# A nanobody against an ABM domain-containing protein

A proline on a helix of the target, an ABM domain-containing protein, sits at the centre of this site. In the starting nanobody, side chains from the framework and all three binding loops (CDR1, CDR2 and CDR3) gather around it.

Target sequence: MIIIEGTVRVPPERIEAARPAMETMIRASRAEDGCLDYAYSLDVLDPGLVRVTERWESREALKAHFDTPHMAAWRAEFAGLGITDRSLRLYESEPEPI

Starting binder: EVQLVESGGGLVQPGGSLTLSCAASGSISSILVAAWYRQAPGKKRELVAAIFSNGTTHYADSVKGRFTISRDNAKNSVYLQMNSLRAEDTAVYYCAVILNKPKGKFHWGQGTLVTVSS

Backbone model:
């Protein structure tokens, strides 16, 4: 399993303006073959910190994700929405049942 | 079970216009993303334009101001209006969609050839 985890910054005053673009990106990404989970979450203690969580079946699925029209459109929103400080990491790991 | 059929390709002179159409049929849920890609001989397939469920659009820099993507949800159709065509726009154009449900890969059409030549 491939896990992507990290953060981006969105100015707190622009979070609501960013919401439609975030929803489009999340919904389109969740529809991709090999996407197990895709979420953006607001940090309750740090206004403007958006936590990113993605789970992919394979590296091939993740590579296909980078070439999608919703990825291209999302990246184009960064300057207009003030999205900065993208810091994401990839982990390859096996889930453990709880 | 989703089928996409592109139409509207053909031979056109530089500066001319074409409208490409993509009709989706089969078990259709809401379309989250509809897009046009193109592939010229010897080149990689590239994104040309996309339209999202909320109506926002995205265009490749090479086509901004000349091409317009649109959709008609009642007809399950996606369109690409291509104006001010240039020789470098010559390619096979592919329609692609992502549905809200069920999950899957992109659904792709078979392509329609656009040739821009004197």
């Amino acid at each position: 399993m491939i896990i992507i985890e990290g953060t981006v910054r969105v100015p707190p005053e622009r979070i609501e303006a960013a919401r439609p673009a975030m929803e489009t990106m999340i919904r389109a990404s969740r529809a991709e073959d090999g996407c197990l989970d895709y979420a953006y979450s607001l940090d309750v203690l740090d206004p403007g910190l958006v936590r990113v969580t993605e789970r992919w079946e394979s590296r091939e699925a993740l590579k296909a994700h980078f070439d999608t029209p919703h990825m291209a459109a999302w990246r184009a929103e960064f300057a207009g929405l003030g999205i900065t400080d993208r810091s994401l990491r990839l982990y390859e790991s096996e889930p453990e049942p709880i | 079970e989703v089928q996409l059929v592109e139409s509207g390709g053909g031979l056109v002179q530089p500066g001319g216009s074409l409208t490409l159409s993509c009709a989706a049929s089969g078990s259709i849920s809401s379309i989250l993303v509809a897009a046009w890609y193109r592939q010229a001989p010897g080149k990689k397939r590239e994104l040309v334009a996309a339209i999202f469920s909320n109506g926002t659009t995205h265009y490749a820099d090479s086509v901004k101001g000349r091409f317009t993507i649109s959709r008609d949800n009642a007809k399950n159709s996606v369109y690409l209006q291509m104006n001010s065509l240039r020789a470098e726009d010559t390619a096979v154009y592919y329609c692609a969609v992502i549905l809200n449900k069920p999950k899957g890969k992109f659904h792709w059409g078979q392509g329609t050839l656009v040739t821009v030549s004197s």

All structures here are computed, and the effect of each swap is inferred from a prediction of the interface, with nothing measured. Residues are numbered sequentially along each chain, without an antibody scheme, making that proline target P69. Each step changes one binder residue in the working design, the best so far.

## CDR2 and the target's helices

Problem: Binder F52 lies against target T24, P69, H70 and A73. Would you expect F to N at position 52 to push predicted affinity up or down?

Solution: Down, so F52 stays. The variant cannot be placed reliably on the target. A small polar amide probably cannot replace a ring that spans two helices.

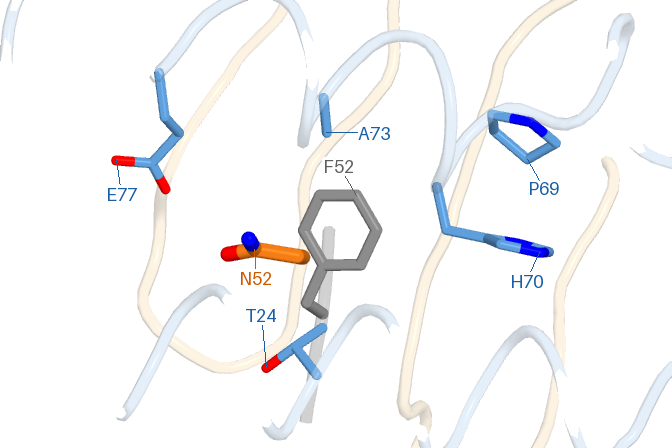
F to N at position 52 near target T24, P69, H70 and A73, with the old side chain gray, the new one orange and the target's residues blue. Throughout, dashed lines are the polar contacts of just the one model drawn; the text goes by what most predictions agree on, which may be fewer bonds.

Problem: Binder T56 has no consistent contact with the target. Which way does modelled affinity move with T to R at position 56?

Solution: Upward, and R56 joins the working design. It rests against target P20 and A21 and forms a salt bridge with E77. Arginine's length likely lets it cover nonpolar surface while carrying a positive charge to the glutamate.

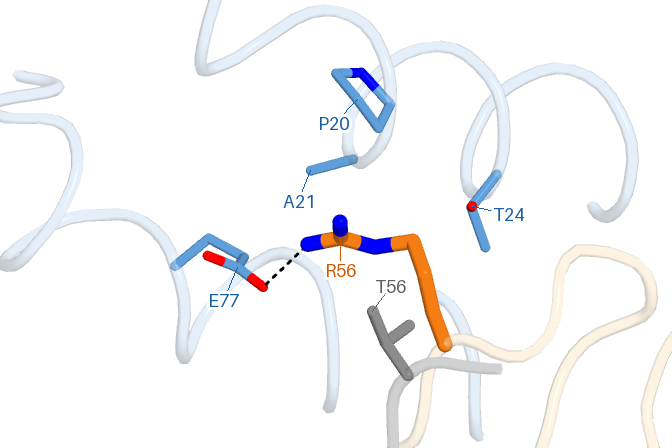
T to R at position 56, with target P20, A21 and E77.

Problem: Binder N54 hydrogen-bonds to target T24. Does N to T at position 54 reduce predicted affinity?

Solution: Yes, it does, and N54 stays. Threonine only grazes target T24, and binder R56 leaves target P20, although binder L32 picks up target A28. The shorter, branched side chain seems unable to position its hydroxyl for the bond.

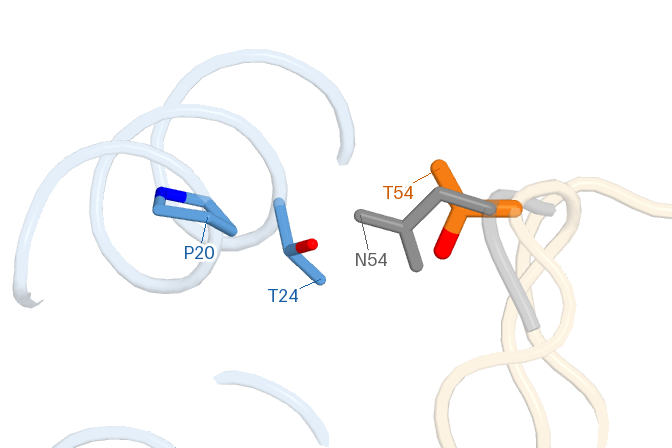
N to T at position 54, with target P20 and T24.

Problem: Binder R56 touches target P20 and A21 and pairs with E77. With R to I at position 56, where does the variant land relative to the working design?

Solution: Below it in the prediction. Isoleucine retains only target P20, and binder K103 loses contact with target A31. The missing salt bridge and shorter reach are the likely costs.

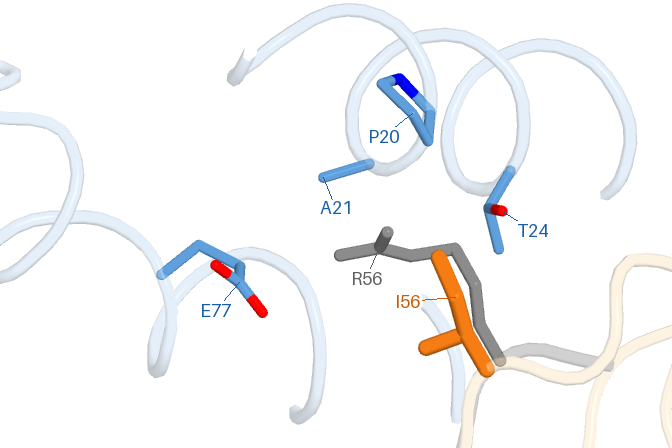
R to I at position 56, with target P20, A21 and E77.

Problem: Binder H58 rests on target A72 and A73. Hypothetically, would H to L at position 58 make binding worse or better?

Solution: Worse, as modelled. Leucine keeps only target A72, while binder R56 slips off target P20 and A21. Alanines leave a shallow surface on a helix, which a flat ring may cover better than a branched chain.

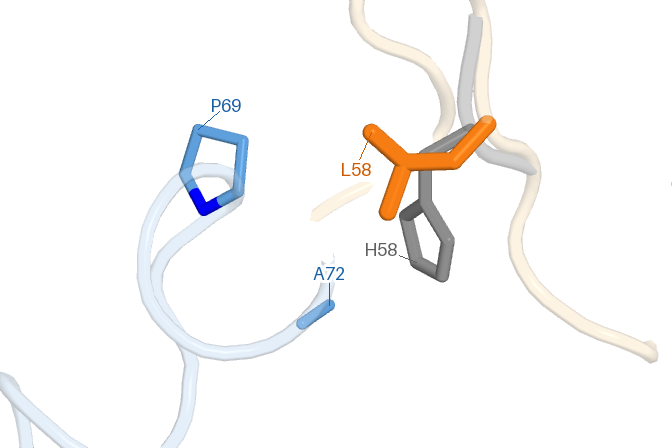
H to L at position 58 near target P69 and A72, with the old binder laid onto the new pose.

## The tip of CDR3

Problem: Binder K103 hydrogen-bonds to the backbone of target R30 and C35 and touches A31. Does predicted binding survive K to Y at position 103 intact?

Solution: Yes, essentially intact, though without a gain K103 stays. Tyrosine finds no lasting contact, and binder G104 loses its backbone bond to target A31. The lysine's contacts apparently contribute little.

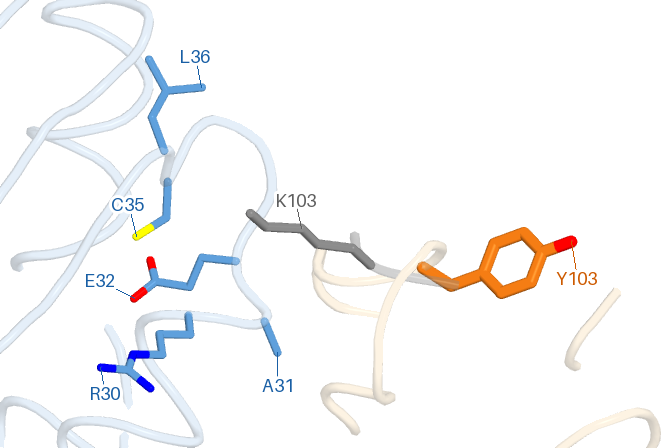
K to Y at position 103, with target R30, A31 and C35.

## The outer part of CDR2

Problem: Binder H58 covers target A72 and A73. In your view, does H to D at position 58 push computed affinity up or down?

Solution: Down, by a long way. No dependable bound arrangement emerges, so there are no new contacts to read. Aspartate plausibly gives up the ring's coverage and brings a charge to a surface with nothing to balance it.

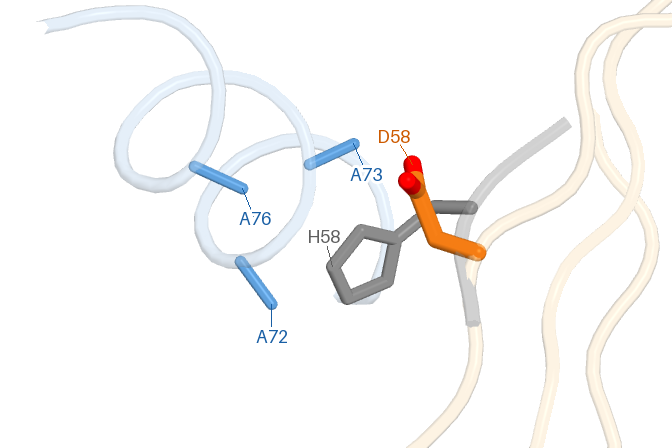
H to D at position 58, with target A72, A73 and A76.

Problem: Binder R56 spans target P20, A21 and E77. In which direction does predicted affinity move with R to Y at position 56?

Solution: Sharply downward. Tyrosine settles on target A73 instead. In CDR3, binder K103 loses target A31 and C35, and binder G104 loses its bond to target A31. The rigid, uncharged ring cannot form the salt bridge and may shift the whole binder.

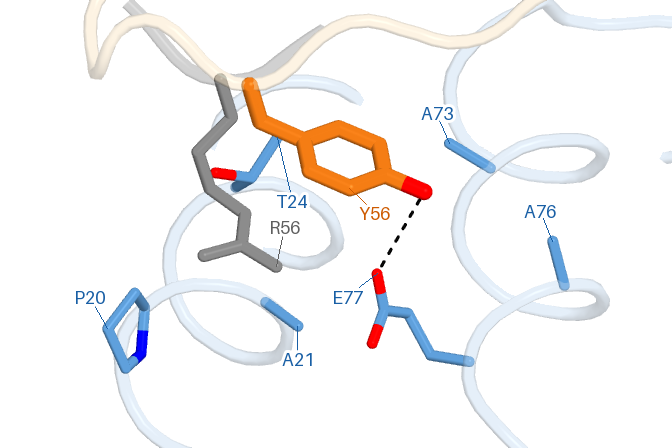
R to Y at position 56, with target P20, A21, A73 and E77.

Problem: Binder R56 still meets target P20, A21 and E77. Does R to L at position 56 reduce modelled affinity?

Solution: Yes, it reduces it. Leucine merely brushes target P20, A21 and T24. Binder L32 gains target R27 and A28, while binder K103 loses target A31. Hydrophobic bulk again seems a poor substitute for reach and charge.

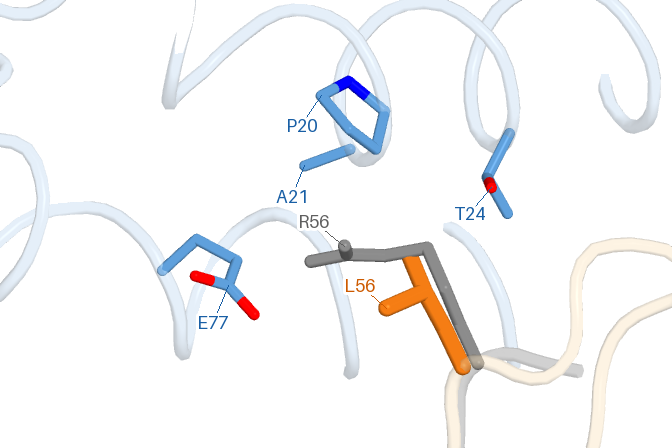
R to L at position 56, with target P20, A21, T24 and E77.

Problem: The ring of binder H58 sits over target A72 and A73. Where does H to Y at position 58 place the variant against the working design?

Solution: Above it in the prediction, so Y58 is carried forward. Tyrosine keeps those alanines and extends to target A76, while binder L32 gains target R27 and A28. A longer aromatic ring probably covers the next helical turn, which neither leucine nor aspartate is shaped to do.

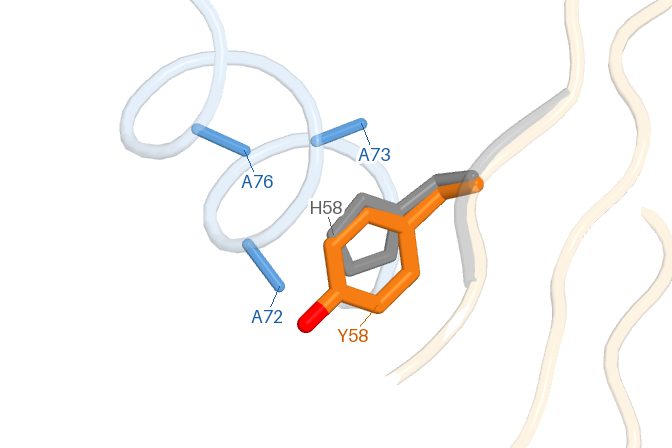
H to Y at position 58, with target A72, A73 and A76.

## The base and turn of CDR2

Problem: Binder A50 just reaches target P69. Would A to L at position 50 be expected to make binding worse or better?

Solution: Worse, so A50 stays. Leucine presses against target P69 and A73, but binder V33 and F52 both lose that proline, and binder L32 loses target A28. The added bulk appears to displace its neighbours.

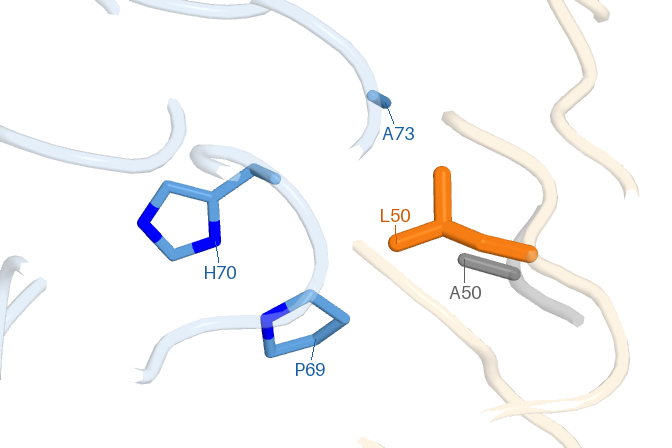
A to L at position 50, with target P69, H70 and A73.

Problem: Binder N54 holds its hydrogen bond to target T24. Does modelled binding come through N to I at position 54 intact?

Solution: No, it weakens greatly. Isoleucine only skims target P20 and T24. Binder Y58 loses target A76, and binder K103 loses target A31. Isoleucine branches near the backbone like threonine and also lacks a polar group, which may explain the larger penalty.

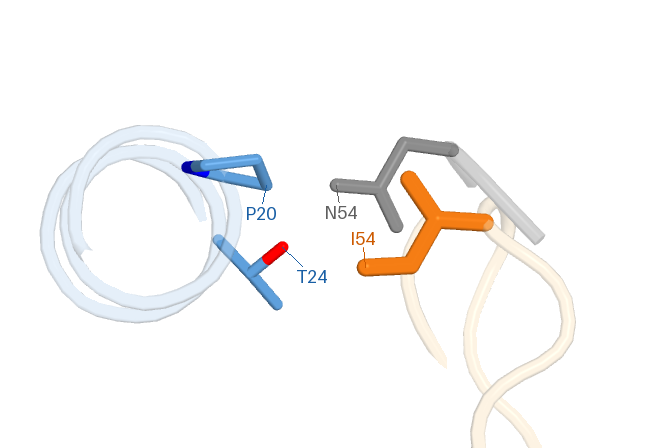
N to I at position 54, with target P20 and T24.

## CDR3 along the target's loop

Problem: The backbone of binder G104 hydrogen-bonds to the backbone of target A31 and D33. Do you think G to Y at position 104 sends predicted affinity up or down?

Solution: Far down. The bonds disappear, leaving a glancing contact with target D33, and binder K103 loses target A31 and C35. A large ring probably prevents the close approach that glycine allows.

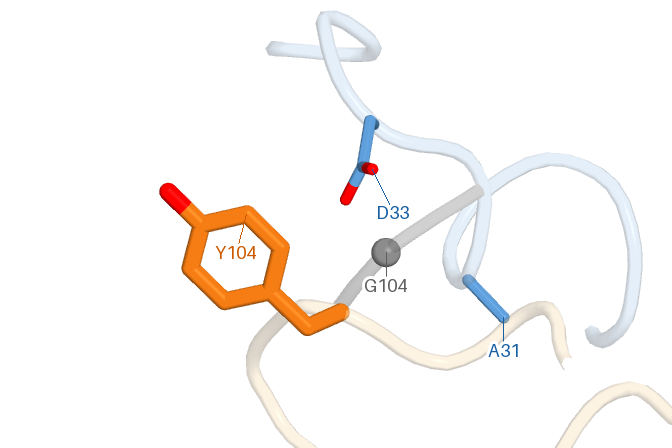
G to Y at position 104, with target A31 and D33.

Problem: Binder I98 lightly touches target A31 and H70. Which way does computed affinity go with I to L at position 98?

Solution: Upward, and L98 enters the working design. Its contacts remain light but extend to target A28 and E32. Binder K105 gains a salt bridge with target D33, and binder Y37 meets target P69. Binder K103 trades target A31 and C35 for D33, and binder L32 leaves target R27. Moving the side chain's branch point may let the loop settle more favorably.

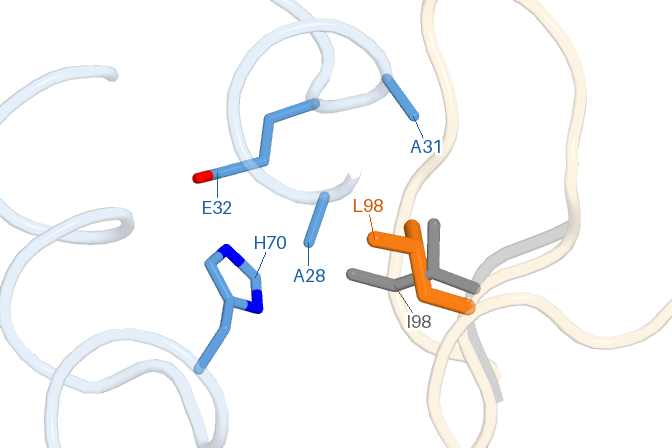
I to L at position 98, with target A28, A31, E32 and H70.

Problem: Binder G104 still pairs with the backbone of target A31 and D33. Does G to L at position 104 lower predicted affinity?

Solution: Yes, it lowers it, and G104 stays. The backbone bonds survive and binder L98 closes on target A31, but target D33 loses its contact with binder K103 and its salt bridge with binder K105. A side chain here seems to disturb the loop, leucine less than tyrosine.

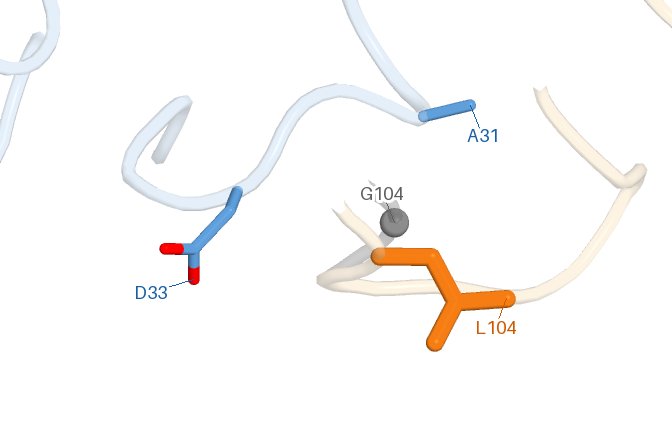
G to L at position 104, with target A31 and D33.

## CDR1 and the neighbouring CDR2 turn

Problem: Binder V33 sits against target P69. With V to I at position 33, how does the variant rank beside the working design?

Solution: Far below it, as computed. Isoleucine keeps target P69 and adds A28 and H70, while binder F106 loses target T68. Crowding is possible, but the contacts do not explain so large a drop.

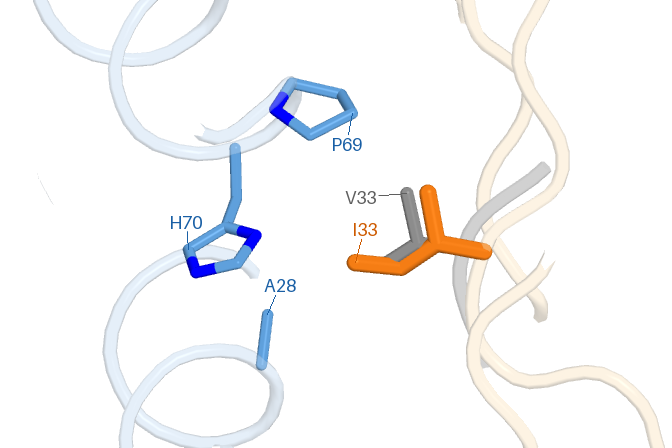
V to I at position 33, with target A28, P69 and H70.

Problem: Binder N54 remains hydrogen-bonded to target T24. Would N to D at position 54 make predicted binding worse or better?

Solution: Neither, to any clear degree, so N54 stays. Aspartate preserves the bond, although binder K103 loses target D33. Unlike threonine and isoleucine, it shares asparagine's shape and polar reach, which appear to matter more than charge.

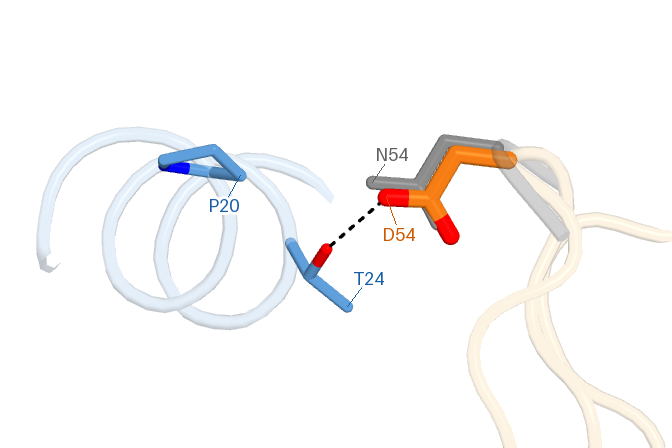
N to D at position 54, with target P20 and T24.

## The margins of CDR3

Problem: Binder L99 only grazes target A31. Does computed binding survive L to M at position 99?

Solution: Yes, about unchanged, and L99 is retained. Methionine makes no persistent contact, while binder K103 exchanges its contact with target D33 for a backbone bond to target A31. Position 99 is probably too peripheral for this mild swap to matter.

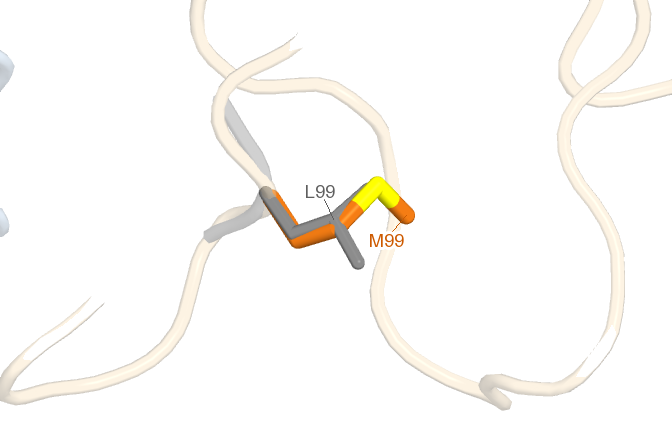
L to M at position 99, with no target residue close enough to draw.

Problem: Binder K103 now lies against target D33. What is your guess: does K to G at position 103 push predicted affinity up or down?

Solution: Neither direction, it seems, so K103 remains. Glycine forms a backbone hydrogen bond with target A31. Together with the tyrosine result, this suggests that the side chain here is largely dispensable.

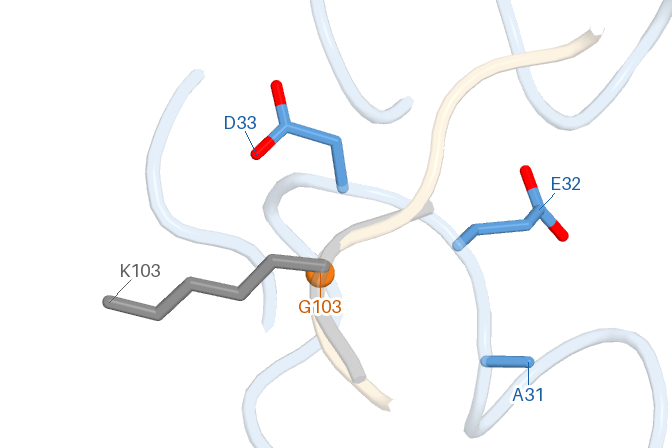
K to G at position 103, with target A31, E32 and D33.

## The whole interface

The best design combines T to R at position 56, H to Y at position 58 and I to L at position 98. It ranks far above the start, and its interface is predicted with confidence.

Final binder: EVQLVESGGGLVQPGGSLTLSCAASGSISSILVAAWYRQAPGKKRELVAAIFSNGRTYYADSVKGRFTISRDNAKNSVYLQMNSLRAEDTAVYYCAVLLNKPKGKFHWGQGTLVTVSS

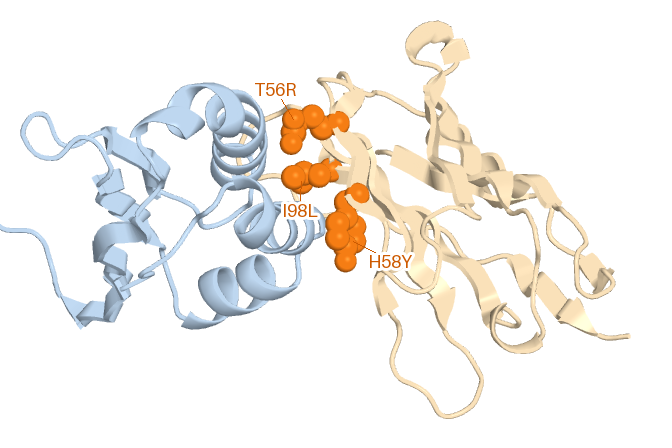
The final complex, with the target pale blue, the binder pale orange and the side chains that differ from the start as orange spheres.

The predictions favor a snug hydrophobic cradle for target P69, formed by binder V33, A35, Y37, L47, F52 and F106. Within and beside it, they favor keeping the ring at 52 and avoiding extra bulk at 33 and 50, even when that bulk adds contacts.

In CDR3, they favor leucine at binder position 98 and glycine at 104, with the backbone paired to target A31 and D33 and binder K105 in a salt bridge to that aspartate. Positions 99 and 103 tolerate the swaps tried.

In CDR2, they favor asparagine or aspartate at 54 to hydrogen-bond with target T24, a long, positive arginine at 56 to reach target E77, and tyrosine at 58 to cover target A72, A73 and A76. They disfavor side chains that branch near the backbone at 54, uncharged replacements at 56, and aliphatic or especially acidic residues at 58.